The target is a transcription factor domain-containing protein from Aspergillus.

Target sequence: MLFFSPDPSANLSLIPHLESSALTLLSCIYFPDPSYAPTILPPTTEAKQDFWTSWIFQESARRTVLFAFYLIQLHRLVQGERNLVCDGSLGLVHSWYLSAYLWEAQDAGEFGEAWMEKDHFVVGQLNFGRVLTEARAGDVDVFGRMLLGAIL

Starting minibinder: LPFFFLLFLLKNLSVSDQILFATASAIALIKWIEENGSEVEDAEEFERKFDFAERVYAESDDEDDEEFNRVALELMKRARELFRRVRRRR

The two are predicted to dock like this:
């Protein structure tokens, strides 16, 4: 199903609700700090499972809010607004993981291996840090690839 | 409720939808460059961002996304050429 309705006025009525919902969800998430060493995985299988489940929820929320603001910006572009970057709404998601191996892990074991062995590429607000020199194509999932032009 | 819908859509985007969003991202970047590119303080850092983006699209080996990566790479190269053109006219 396409995001774009053939009725543009229907899309206009949805934008304020989408923005409001994104702001609400934004208040419920935390943002990783790329300057800190990664959290040490807990030692037991059960605790590793809980850590992964919590991380997936947080990263899913971050990506959902980021995508919602991206859609709002795209809508404004289609409507001919000139200053697409000025409101800074994409920057309200202060940071998120540009780390395909973490995001795409199928179970806690895969996640734990990636957590320990793969780079944690935390990005946000044009702050790419190590990513510009160290990340390879395999480190960037489809979500990251779709948004590169908007987040640069 | 709407959040679960958006997450589902993110996980189920078609290749044509991916191309649409990559195109939209590139258009936004191109417009930003037209308006601001001559005034970027650190042009070498911006060039490093282009290097990264082109590396990502050119070196992806995901066969399912080959068309997407090709289109996205072409658009990023055009944005980069515009950036260089805008900087030359200062």
């Amino acid at each position: 199903m396409l995001f774009f309705s053939p009725d543009p006025s229907a899309n206009l009525s949805l934008i304020p609700h989408l923005e409001s919902s994104a702001l609400t969800l934004l208040s419920c998430i935390y943002f990783p700090d790329p300057s800190y060493a990664p959290t040490i995985l807990p030692p037991t299988t059960e605790a590793k499972q809980d850590f992964w489940t919590s991380w997936i929820f947080q990263e899913s929320a971050r990506r959902t809010v980021l995508f919602a603001f991206y859609l709002i910006q795209l809508h404004r572009l289609v409507q001919g607004e000139r200053n697409l970057v000025c409101d800074g709404s994409l920057g309200l998601v202060h940071s998120w993981y540009l780390s395909a191996y973490l995001w795409e892990a199928q179970d806690a074991g895969e996640f734990g291996e990636a957590w320990m062995e793969k780079d944690h590429f935390v990005v946000g607000q044009l702050n790419f840090g190590r990513v510009l020199t160290e990340a390879r194509a395999g480190d960037v999932d489809v979500f990251g690839r779709m948004l590169l032009g908007a987040i640069l | 409720l709407p959040f679960f819908f958006l997450l589902f859509l993110l996980k189920n985007l078609s290749v044509s939808d991916q191309i649409l969003f990559a195109t939209a991202s590139a258009i936004a970047l191109i417009k930003w460059i037209e308006e601001n590119g001559s005034e970027v303080e650190d042009a070498e850092e911006f060039e490093r961002k282009f290097d990264f983006a082109e590396r990502v699209y050119a070196e992806s080996d995901d066969e399912d996304d080959e068309e997407f990566n090709r289109v996205a790479l072409e658009l990023m190269k055009r944005a980069r050429e515009l950036f260089r053109r805008v900087r030359r006219r200062r």

All structures and binding effects here are computed estimates that only experiments could confirm.

## Mutant 1

What happens with L to I at position 29 and E to P at position 35, both in the binder's second helix?

Prediction: This is a poorer predicted binder, so the start remains the working design. I29 keeps target G149 and adds L152, but binder Q18 loses target V142 and M146. Proline may disturb the helix, though neither edit is tested alone.

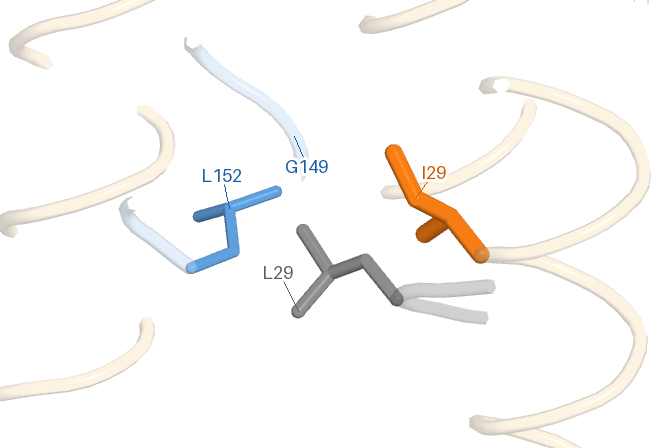
L to I at position 29, with the old side chain gray, the new one orange, and target G149 and L152 blue. The close-ups each come from a single predicted structure, whose polar contacts are dashed; the discussion ignores those that don't recur across predictions.

## Mutant 2

How about Q to L at position 18, in helix 2, with R to K at position 48, in helix 3?

Prediction: The pair is predicted to boost binding and is carried forward. Like glutamine, leucine lies against target V142 and M146, and plausibly suits these nonpolar neighbours better. Position 48 only grazes target L132 either way, but its contribution cannot be separated.

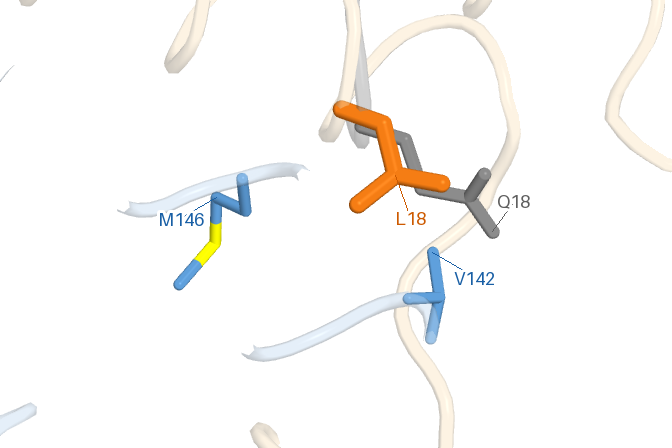
Q to L at position 18, beside target V142 and M146.

## Mutant 3

What follows from A to L at position 24, in helix 2, and S to A at position 60, in a loop?

Prediction: A predicted gain, and both edits join the working design. Where alanine met target L74, leucine also reaches F3, L77 and V78. Binder A60 settles against target R145, which loses its salt bridge to binder D65. Added nonpolar contact may outweigh that loss.

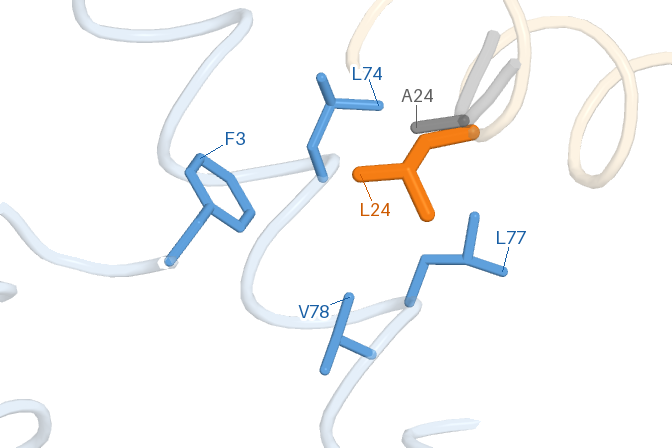
A to L at position 24, with target F3, L74, L77 and V78.

## Mutant 4

How does helix 1 take F to L at position 5 and L to A at position 9?

Prediction: Predicted binding is about the same, and neither edit is kept. Position 5 lets go of target M1 and position 9 nearly leaves target F67, while binder D65 regains its salt bridge. The lost contacts may be peripheral.

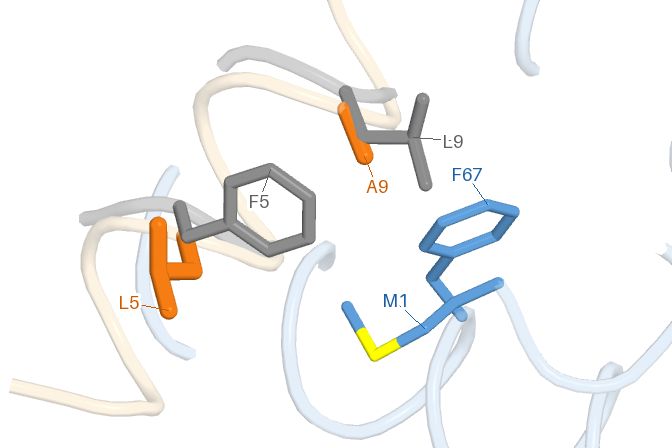
L to A at position 9 and F to L at position 5, with target M1 and F67.

## Mutant 5

What of L to G at position 13, in a loop, with F to R at position 52, in helix 3?

Prediction: The mutant is predicted to bind far worse and is dropped. It cannot be placed reliably on the target. Binder L13 had covered target F67 and M146, and binder F52 target V131 and L132, so losing either hydrophobic side chain could be responsible.

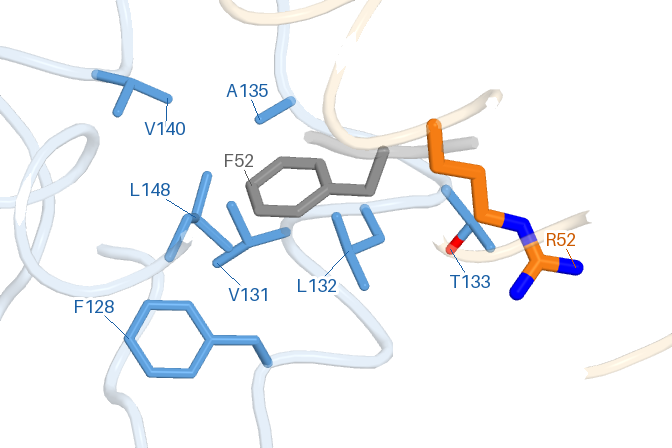
F to R at position 52, with target residues including V131, L132 and V140.

## Mutant 6

What does L to F at position 13 do alone?

Prediction: This is expected to be a weaker binder, so leucine stays. The ring retains target F67 and M146 and adds F143, but binder F3 loses target S60 and A61, and binder F5 loses target M1. The extra bulk may displace helix 1.

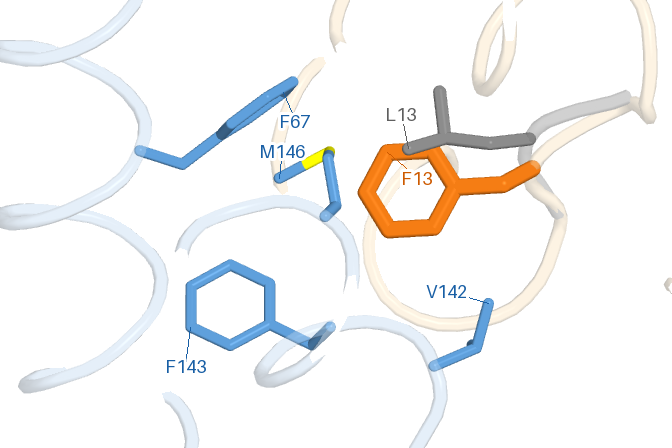
L to F at position 13, among target F67, V142, F143 and M146.

## Mutant 7

How does E to W at position 59, in helix 3, fare?

Prediction: A large predicted loss, and the edit is discarded. Glutamate only brushed target A137, and the mutant yields no dependable bound arrangement, so the contacts leave this unexplained.

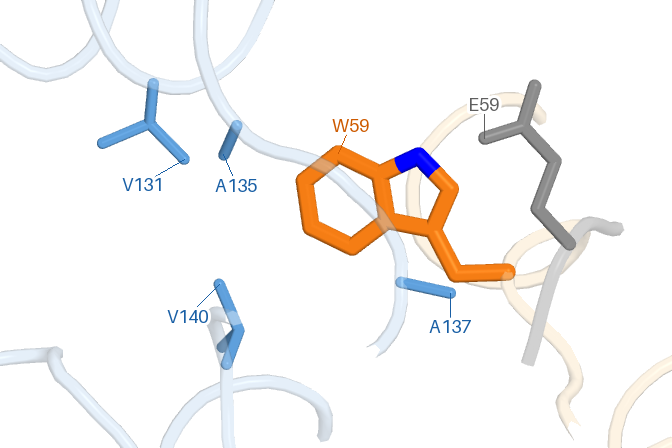
E to W at position 59, with target V131, A135, A137 and V140.

## Mutant 8

What comes of D to H at position 65, in the loop before helix 4?

Prediction: The mutant is a better predicted binder and becomes the working design. Aspartate only skimmed target V142 and R145, whereas histidine rests on V142. A ring may suit that nonpolar surface better than a carboxylate does.

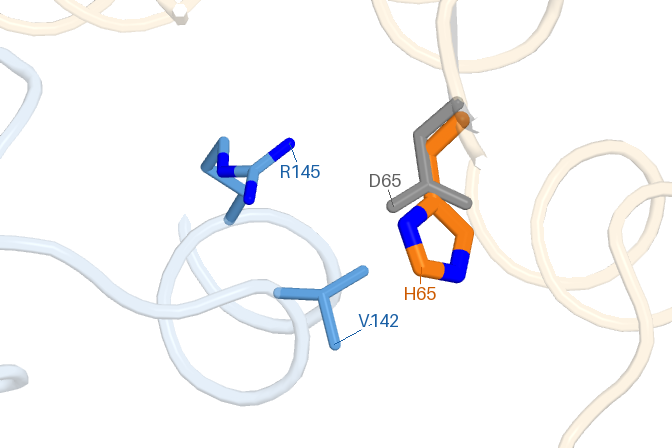
D to H at position 65, near target V142 and R145.

## Mutant 9

What if F to Y at position 21, in helix 2, accompanies V to A at position 56, in helix 3?

Prediction: Expected binding hardly changes, and the working design stands. Tyrosine keeps phenylalanine's place among target F67, Y70, L71, L74 and M146. Alanine largely withdraws from target V140, R145 and L148, a loss apparently tolerated or offset.

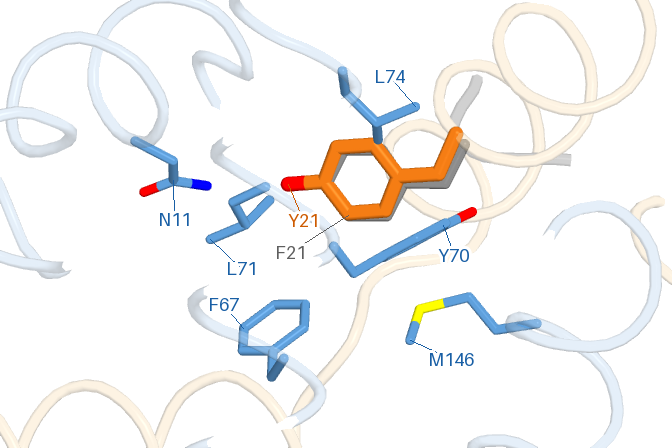
F to Y at position 21, amid target F67, Y70, L71, L74 and M146.

## Mutant 10

What about L to I at position 1, the binder's tip, with L to H at position 29?

Prediction: The pair is predicted to bind about as well and is not adopted. Position 1 loses a backbone hydrogen bond to target S21, suggesting that bond is dispensable. Position 29 scarcely reaches target G149 with either side chain.

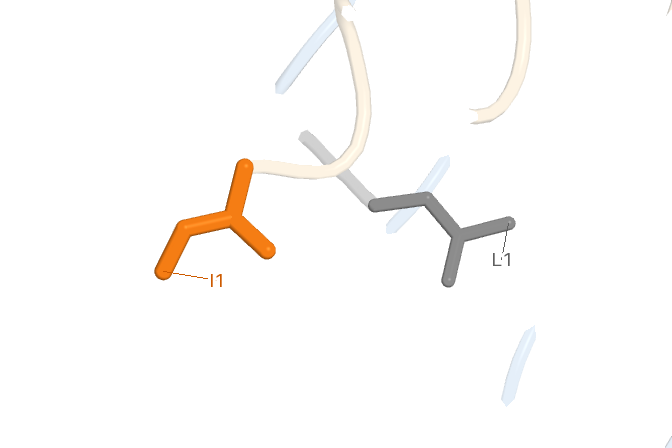
L to I at position 1, with the old binder overlaid on the new pose and no target residue close enough to draw.

## Mutant 11

How do L to M at position 10, in helix 1, and F to H at position 52 work out?

Prediction: They are predicted to diminish binding greatly and are dropped. Methionine keeps leucine's target neighbours, R63, T64, F67 and F143, and adds W103. Histidine hydrogen-bonds to the target backbone at V131, L132 and A135, but gives up nonpolar contact with V131 and V140. Those bonds may not repay burying a polar ring, though methionine could share the blame.

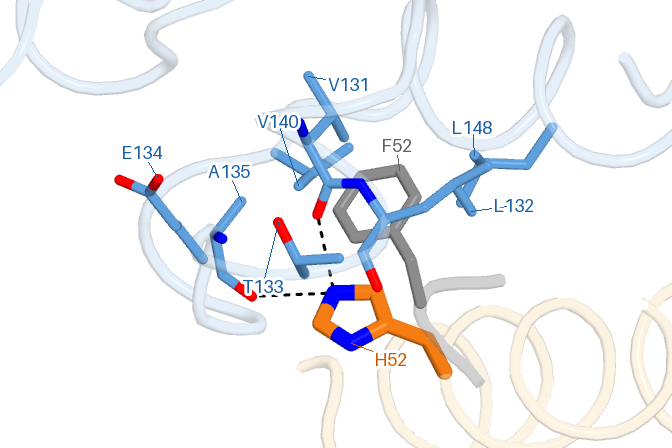
F to H at position 52, with target residues including V131, L132, T133 and A135.

## Mutant 12

Where do L to F at position 29 and Y to H at position 57, in helix 3, lead?

Prediction: To a comparable predicted binder, so neither is retained. Position 29 remains marginal. Histidine loses tyrosine's hydrogen bond to the backbone of target R145 but still leans on R145 and L148, suggesting that the ring matters more than the bond.

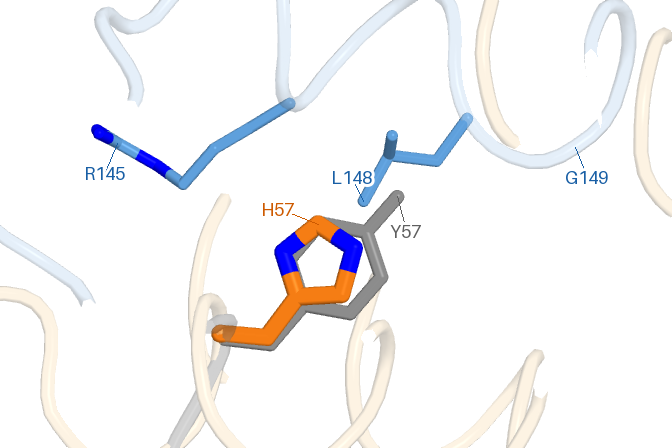
Y to H at position 57, beside target R145, L148 and G149.

## Mutant 13

What is the effect of R to W at position 55, in helix 3?

Prediction: The mutant is predicted to bind worse, so arginine stays. Tryptophan lies along target A135, R136 and A137, but forfeits arginine's hydrogen bonds to the backbone of target L132 and A135. Those bonds seem worth more than the new contact.

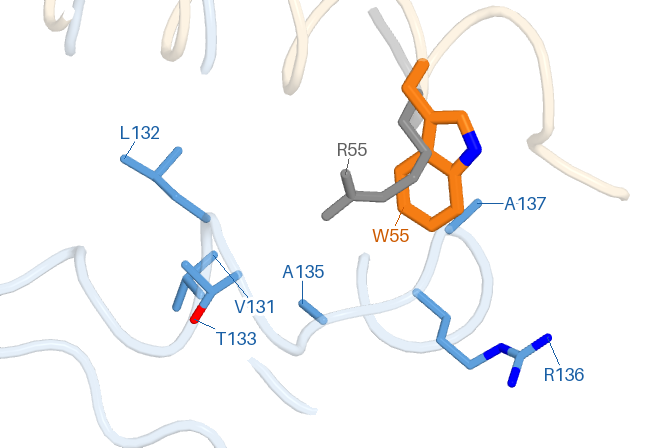
R to W at position 55, with target residues including L132, A135, R136 and A137.

## Mutant 14

What results from F to L at position 21?

Prediction: Little predicted change, and phenylalanine remains. Leucine loses target F67 and L71, keeps Y70, L74 and M146, and picks up target F3. Together with the tyrosine mutant, this suggests the site accepts several sizeable, mostly hydrophobic side chains.

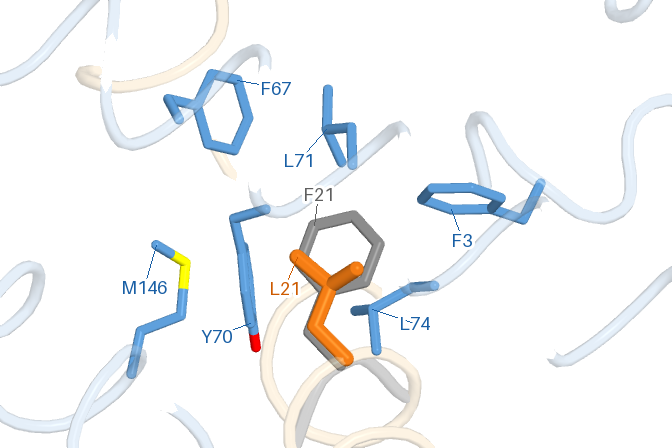
F to L at position 21, with target F3, F67, Y70, L71, L74 and M146.

## Mutant 15

How does Y to D at position 57 turn out?

Prediction: It is expected to be a much weaker binder and is set aside. Aspartate forms a salt bridge with target R145 but loses tyrosine's backbone hydrogen bond and its close fit against R145 and L148. Histidine was tolerated without that bond, so the missing ring is the likelier cause.

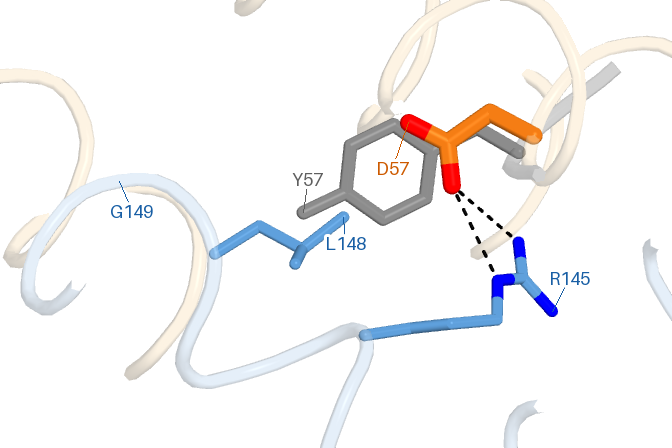
Y to D at position 57, near target R145, L148 and G149.

## What the predictions favor

The overall best is mutant 8, a far better predicted binder than the start. It carries Q to L at position 18, A to L at position 24, R to K at position 48, S to A at position 60 and D to H at position 65.

Final sequence: LPFFFLLFLLKNLSVSDLILFATLSAIALIKWIEENGSEVEDAEEFEKKFDFAERVYAEADDEDHEEFNRVALELMKRARELFRRVRRRR

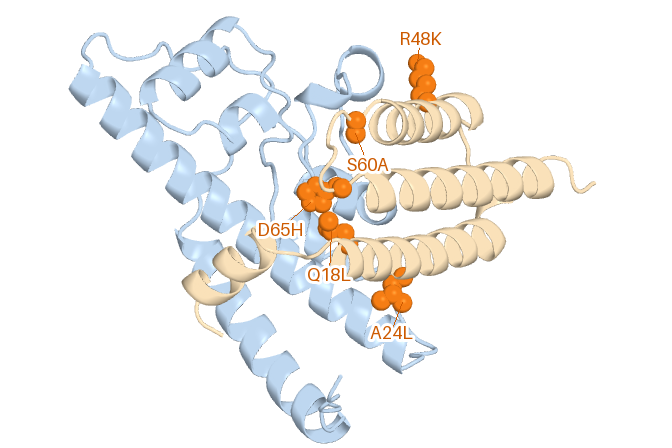
The final complex, with the target pale blue, the binder pale orange and the changed side chains as orange spheres.

The predictions favor a mainly hydrophobic interface. Binder positions 10, 13, 18 and 21 cover the patch around target F67, V142 and M146, and binder 24 meets target L74, L77 and V78. Leucine appears to suit all of them, with aromatic rings also accepted at 21. Binder helix 3 does best with phenylalanine at 52, arginine at 55 to bond with the target backbone, and a ring at 57 against target R145 and L148. Histidine at binder 65 is preferred to aspartate.

In the binder, the predictions discourage phenylalanine at 13, tryptophan at 55 or 59, and trading the ring at 57 for a salt bridge. Less certainly, since each came with another edit, they also disfavor glycine at 13, proline at 35, and polar or charged side chains at 52.